Side-chain changes in a minibinder against a gp53-like domain

Our target is a gp53-like domain-containing protein from Enterobacteriaceae, possibly just one domain of it: AHLSLQAKAETMPDKEEIFILLNLGFVGSLTSPGYAVIPLGTKKLVIQWGSVTVPTAGSASATYQLALNAGLAQFCTPVDVSSINNYRVGVATSTNTSITLASTNTQSVTGVMWLSIGTIN

Our starting design is an 85-residue minibinder: SSMSFVEQLKAIKSEAELEAFMKELTTKFEKAVKEMLEKNGGKKKKEAEMAMSNLKATLQQIKFQKQNGLDTGGVIPYLELMELL

Backbone model:
Amino acid sequence: AHLSLQAKAETMPDKEEIFILLNLGFVGSLTSPGYAVIPLGTKKLVIQWGSVTVPTAGSASATYQLALNAGLAQFCTPVDVSSINNYRVGVATSTNTSITLASTNTQSVTGVMWLSIGTIN
Amino acid sequence: SSMSFVEQLKAIKSEAELEAFMKELTTKFEKAVKEMLEKNGGKKKKEAEMAMSNLKATLQQIKFQKQNGLDTGGVIPYLELMELL
Repeated sequence: AHLSLQAKAETMPDKEEIFILLNLGFVGSLTSPGYAVIPLGTKKLVIQWGSVTVPTAGSASATYQLALNAGLAQFCTPVDVSSINNYRVGVATSTNTSITLASTNTQSVTGVMWLSIGTIN
Repeated sequence: SSMSFVEQLKAIKSEAELEAFMKELTTKFEKAVKEMLEKNGGKKKKEAEMAMSNLKATLQQIKFQKQNGLDTGGVIPYLELMELL
């Protein structure tokens, strides 16, 4: 596919070209926490990520970078499990603005990574 | 009027400033869409509708991020393009 945009230092894109670029609609922040938005027709796929510490026998919530119109899938995993594999963490609930992780462990679980896939209109 | 949209975004400190910023973006964008459609004899209606949908989604992102103290850096490229309208 030909993906190059012809740009000249001395020319400005006309307004139709600006609308074409705006209609690609890719936005995101490649940080932690972070997100990416992928336009798919009339809706957009949103992938968001981050990490939280989940307290002993408790829960912790993370606010999304973007509010969703619908959630599709949510995941989490503890990171540092190399010598002990007893960490029990999971996604307890999610809303359009947050994900809540829970643990039954006797100690807090640091750096639990989460991933949320959803859509915006 | 003297500040870019990116500078305005970074300077927002109140709900009132956020709402004014969103209104200004909407007004400029609607004017640009109308001008584009007049120039093309209405031939680009689907593209205009998609552009309006993308603006709405971007405004929702900005509002959510500002109200929750989140970074808005992900929309900067979009705002830079809007400056050219």

The site has two parts. One is a target helix displaying hydrophobic I18, F19, L21 and L22 among polar K15, E16 and N23, and the binder's second, third and fourth helices gather around it. The other centres on the target loop carrying Q65, L66 and A67, which meets the far end of the binder's third helix. Every structure and effect here comes from computational prediction, not from measurement. We compare each variant with the baseline, meaning the best design so far, and mutations always refer to the binder.

We begin with V33F+F64I, which is predicted to destabilize the complex greatly. In the baseline, V33 rests on target F19, and F64 lies across target Q65, L66, A67 and T97. The variant cannot be placed reliably, so crowding at 33 and loss of the flat ring at 64 are only possible explanations.

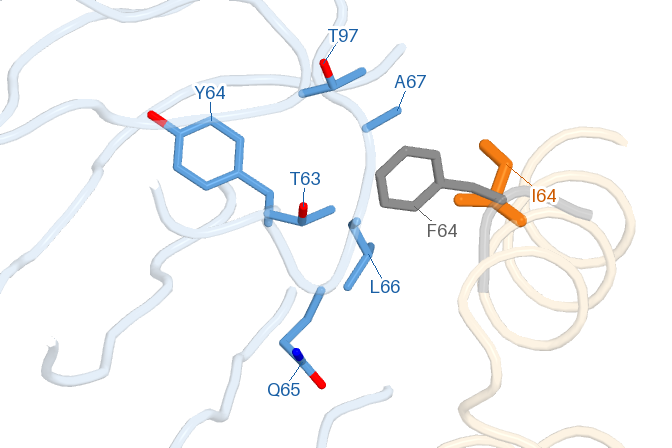
F64I overlaid on the baseline pose near target Q65, L66 and T97, with the old side chain gray, the new one orange and target residues blue. Only one of the repeated predictions is pictured each time, with dashes for its possible hydrogen bonds; the text goes by what most predictions agree on, which may be fewer bonds.

Q65I+Y78T gives a large predicted loss. Binder Q65 normally hydrogen-bonds to target Y35 and the backbone of target Q65, while binder Y78 covers target L22. No dependable arrangement emerges, but isoleucine's side chain cannot form those bonds, and threonine may be too short to reach the leucine.

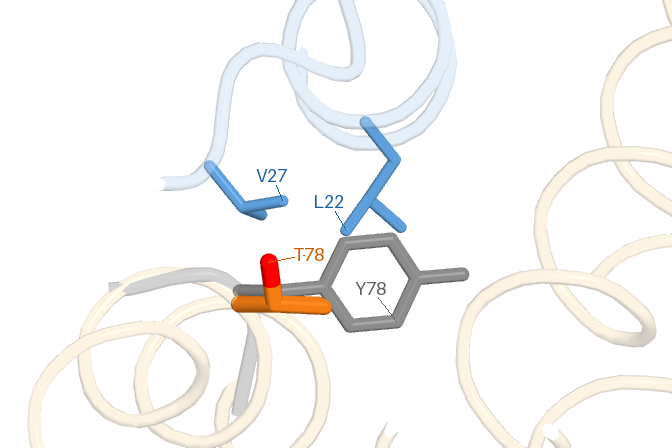
Y78T overlaid on the baseline pose beside target L22 and V27.

L81E+L85V is expected to reduce affinity sharply. The original leucines cover the target helix, L81 at L21 and L22, and L85 at I18 and F19. The new contacts are uncertain, though a charge and a shorter side chain both seem poorly suited to this greasy surface.

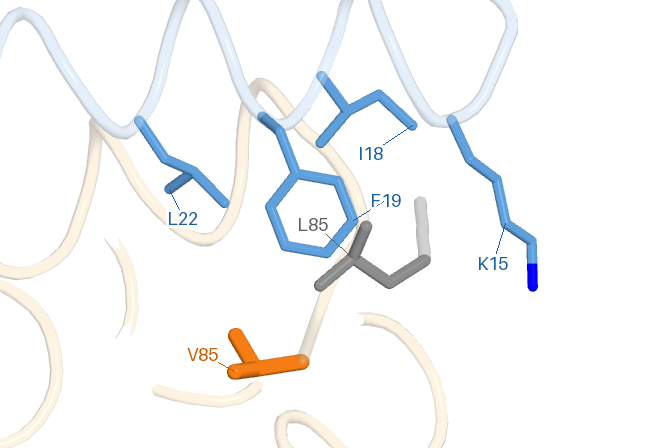
L85V overlaid on the baseline pose among target K15, I18, F19 and L22.

With A32L+Q61Y, predicted stability is essentially unchanged. Y61 keeps the contact with target L66 and adds V27, V37 and I120. However, L32 gives up target F19 and only grazes K15, and binder E35 loses its salt bridge to that lysine. Gains and losses may cancel, and we keep the baseline.

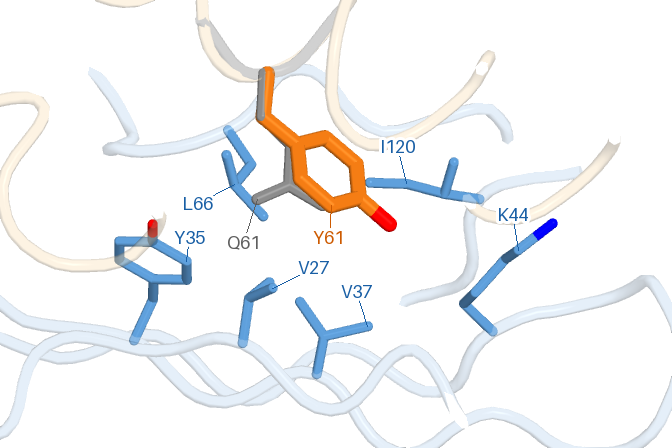
Q61Y with target V27, V37, L66 and I120.

F29W+Y78H also makes little predicted difference and is set aside. Tryptophan meets target F19 and L22 as phenylalanine does, and histidine retains target L22 while adding V27. Other rings therefore seem acceptable at both positions.

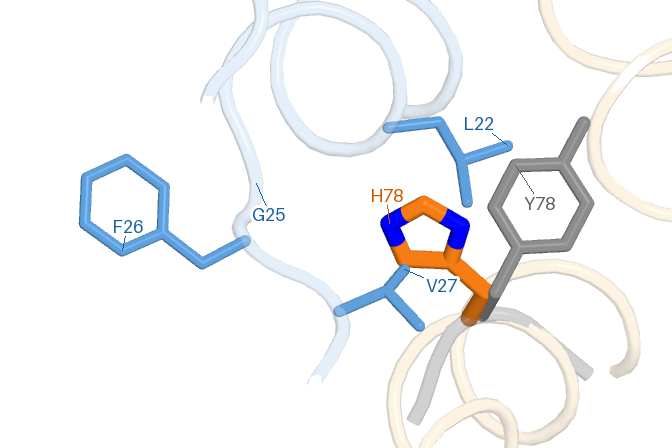
Y78H beside target L22, G25, F26 and V27.

For A51P+Q65A, the predicted loss is large. Binder A51 sits against target F19 and makes a backbone hydrogen bond to target N23. We have no trustworthy structure for the variant, but proline may distort the third helix, and alanine removes the hydrogen-bonding amide at 65.

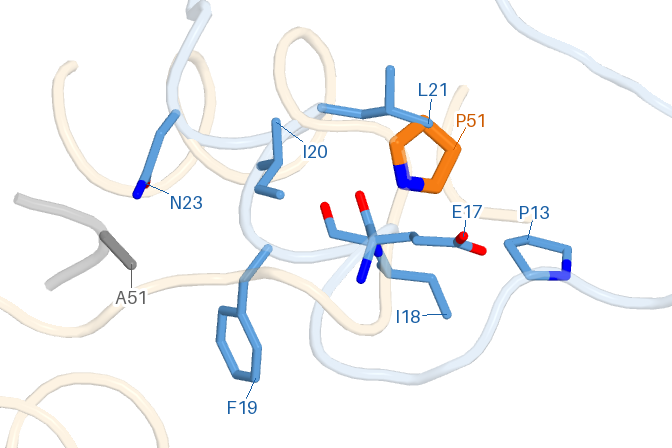
A51P overlaid on the baseline pose near target I18, F19 and N23.

Q65T+N68Q is predicted to destabilize the complex severely. Binder N68 only brushes target T63 to begin with, so suspicion falls on position 65, where threonine may not reach glutamine's partners. With the binding geometry unresolved, that remains an inference.

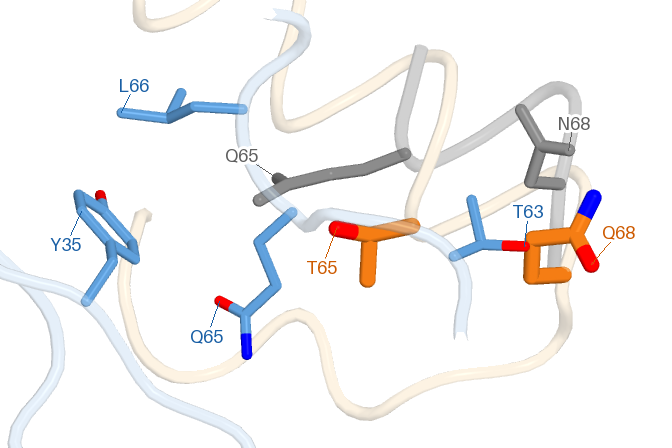
Q65T+N68Q with target Y35, T63, Q65 and L66.

A51T+Q65A is expected to reduce affinity greatly, and its placement is again doubtful. The amide at 65 disappears, and branched threonine may crowd target F19 and N23 where alanine fits. Every replacement of binder Q65 has accompanied a large loss, although always alongside another mutation.

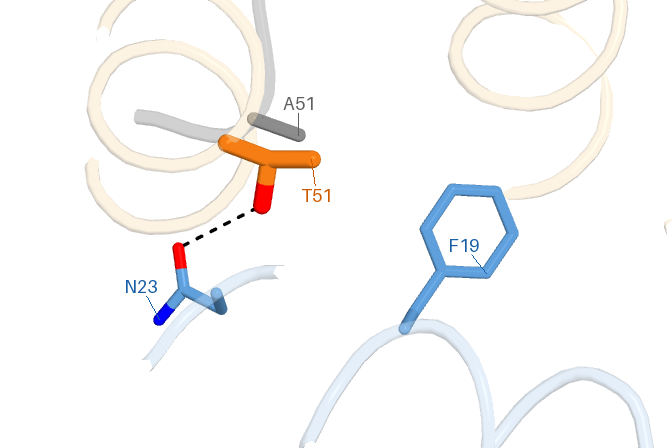
A51T beside target F19 and N23.

F64D+L70E brings a steep predicted loss. Both original side chains lean on target Q65, with F64 extending along the loop. The new interface is undefined, but two carboxylates are plausibly costly to strip of water where hydrophobic groups used to lie.

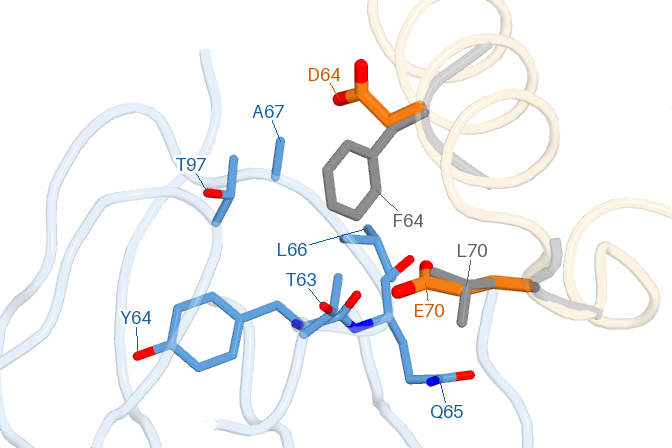
F64D+L70E overlaid on the baseline pose along target T63 to A67 and T97.

Q61L+F64M is predicted to destabilize the complex strongly. Binder Q61 and F64 both touch target L66 in the baseline, whereas the variant finds no convincing fit. Both replacements are hydrophobic, which suggests that this patch also needs a particular shape or polar group.

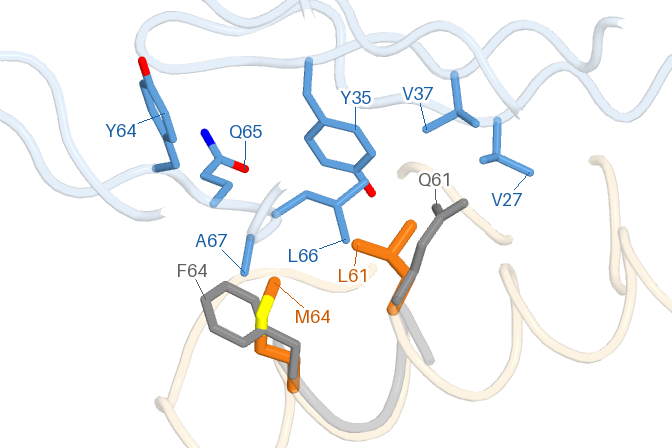
Q61L+F64M near target V27, Y35, Q65 and L66.

From M82R+L84R we get a large predicted loss. Binder M82 ordinarily contacts target L22, and L84 contacts target M12 and I18. We cannot say where the arginines settle, but their charged tips probably suit these nonpolar partners poorly.

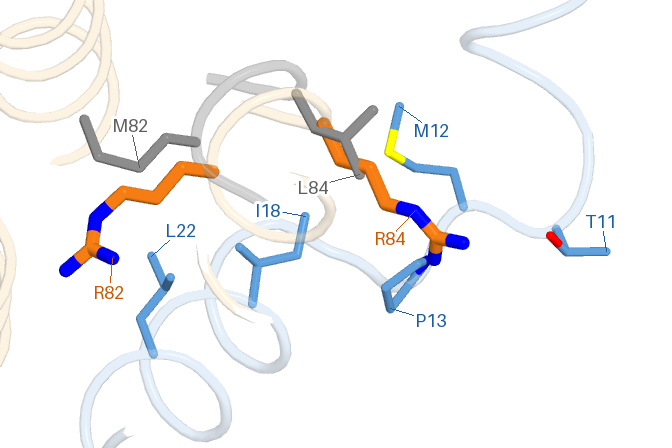
M82R+L84R with target M12, I18 and L22.

M36F+Q61D is expected to reduce affinity, though less drastically. A rigid ring replaces the flexible methionine on target F19, and a short acid replaces the glutamine on target L66. Either could be responsible, and the modelled complex is too uncertain to tell us which.

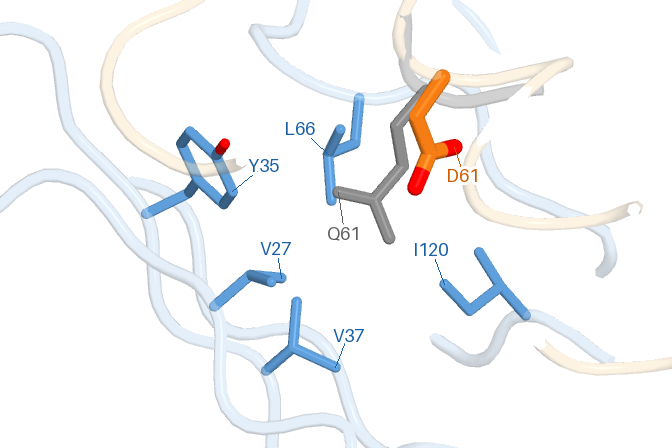
Q61D near target V27, Y35, L66 and I120.

F64L+L70Y yields a predicted loss. It removes the ring lying along the target loop and introduces one at 70, where leucine meets target Q65. The resulting contacts are unclear, but the added ring apparently offers no adequate substitute. Our baseline is still the starting design.

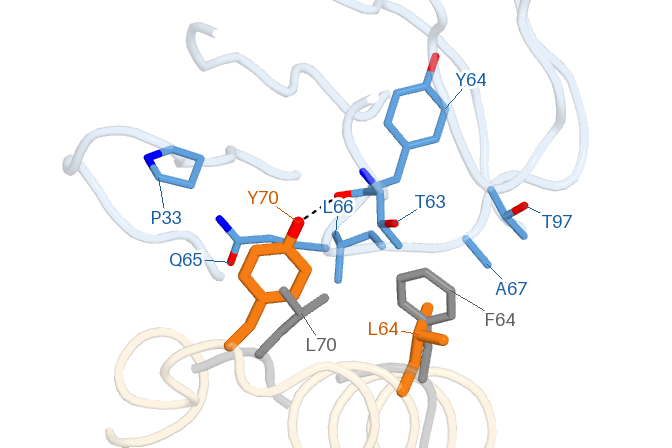
F64L+L70Y beside target T63, Q65, L66 and T97.

F29A+A57I is predicted to stabilize the complex greatly. Position 29 gives up target F19 and L22 and keeps no lasting contact. At 57, where alanine touches target K44, isoleucine reaches target N121. The larger side chain may fill spare room, or trimming 29 may let the helices settle differently, and we cannot separate the two. Both mutations enter the baseline.

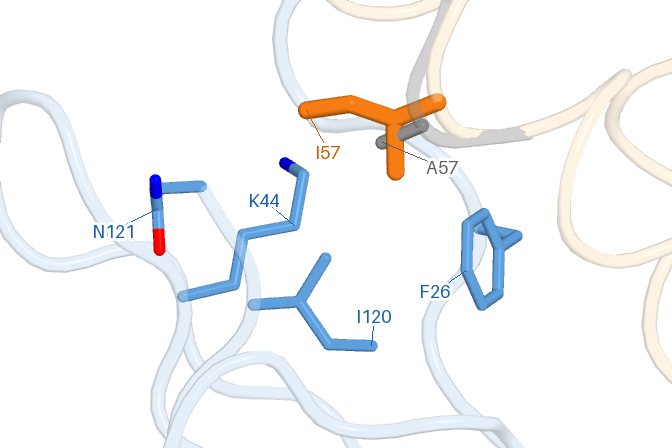
A57I among target F26, K44, I120 and N121.

On that background, F64Y+G73S gives a predicted gain. Binder Y64 preserves the ring's contacts with target Q65, L66, A67 and T97, and adds a hydrogen bond to the backbone of the target's own Y64. Position 73 goes from no regular contact to skimming target S29. The new bond is an appealing explanation, although the serine may contribute. This pair is carried forward too.

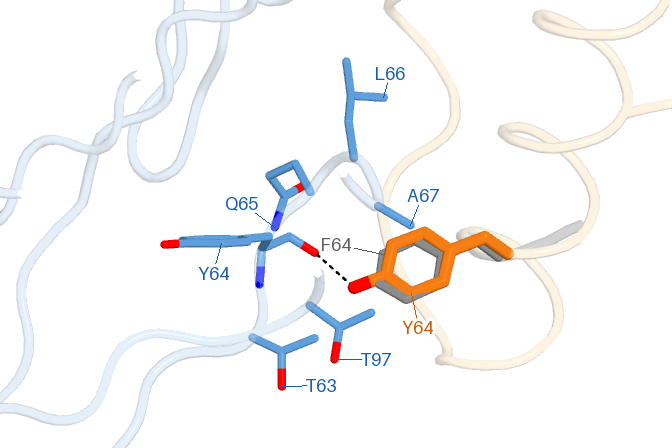
F64Y alongside target T63 to A67 and T97.

L70R+M82L is expected to reduce affinity relative to this new baseline. Arginine retains leucine's contacts with target T63 and Q65, but L82 scarcely reaches target L22, which methionine covers. Binder N54 also loses a hydrogen bond to target N23. A looser hold on the target helix may explain the result, and neither mutation is kept.

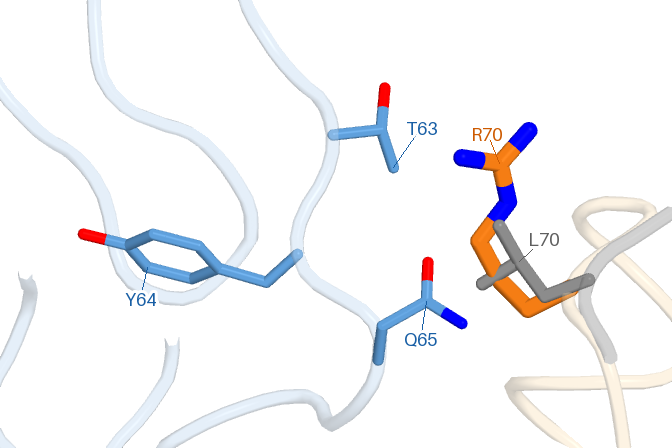
L70R beside target T63, Y64 and Q65.

N54Q+L85Y produces a large predicted loss. Binder N54 hydrogen-bonds to target K44 and to both the side chain and backbone of target N23, whereas the longer glutamine makes only glancing contacts. Y85 still lies against target I18 and F19, but loses L22 and the backbone hydrogen bond to K15. Both replacements may be too large to preserve the polar geometry.

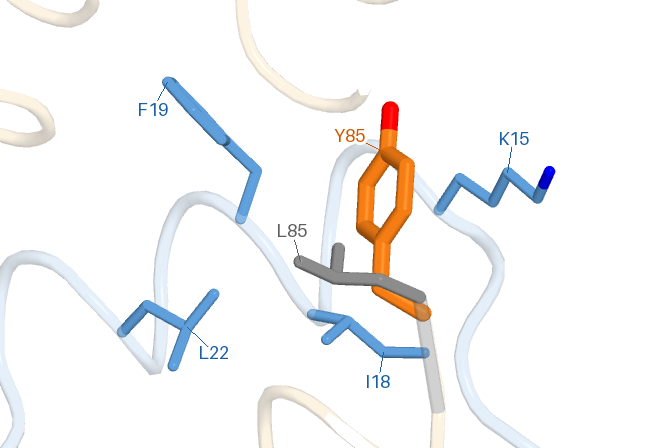
L85Y among target K15, I18, F19 and L22.

The best design overall is therefore F29A+A57I+F64Y+G73S, with a confidently modelled interface and a large predicted gain over the start: SSMSFVEQLKAIKSEAELEAFMKELTTKAEKAVKEMLEKNGGKKKKEAEMAMSNLKITLQQIKYQKQNGLDTSGVIPYLELMELL

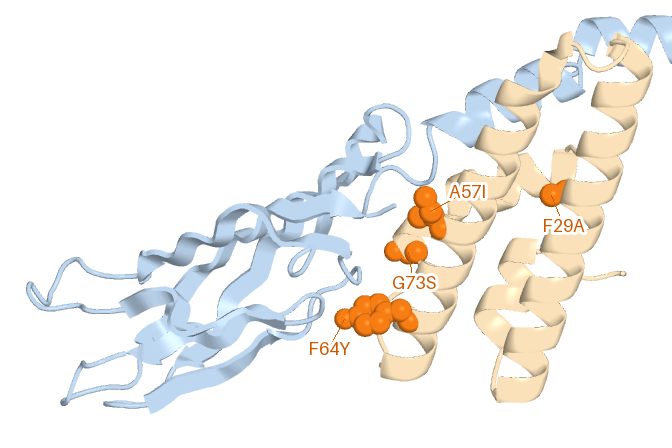
The whole final complex, with the target pale blue, the binder pale orange and side chains that differ from the start as orange spheres.

So what does this target want? Because the mutations come in pairs, our reading of any single position is provisional. Against the target helix, the predictions favor a nonpolar surface made of binder V33, M36, a small A51, L81, M82, L84 and L85, with a ring at 78. Polar contacts border it, notably binder E35 pairing with target K15, and binder N54 linking target N23 and K44. A large residue at binder position 29 appears unnecessary, at least with isoleucine at 57 reaching target K44, I120 and N121.

At the target loop, the predictions favor an aromatic ring at binder position 64, preferably tyrosine, and glutamine at 65, each hydrogen-bonding to the target backbone, supported by glutamine at 61 and leucine at 70. They argue against charges on the hydrophobic contacts, proline or a branched residue at 51, a longer amide at 54, and giving up either the ring at 64 or the amide at 65.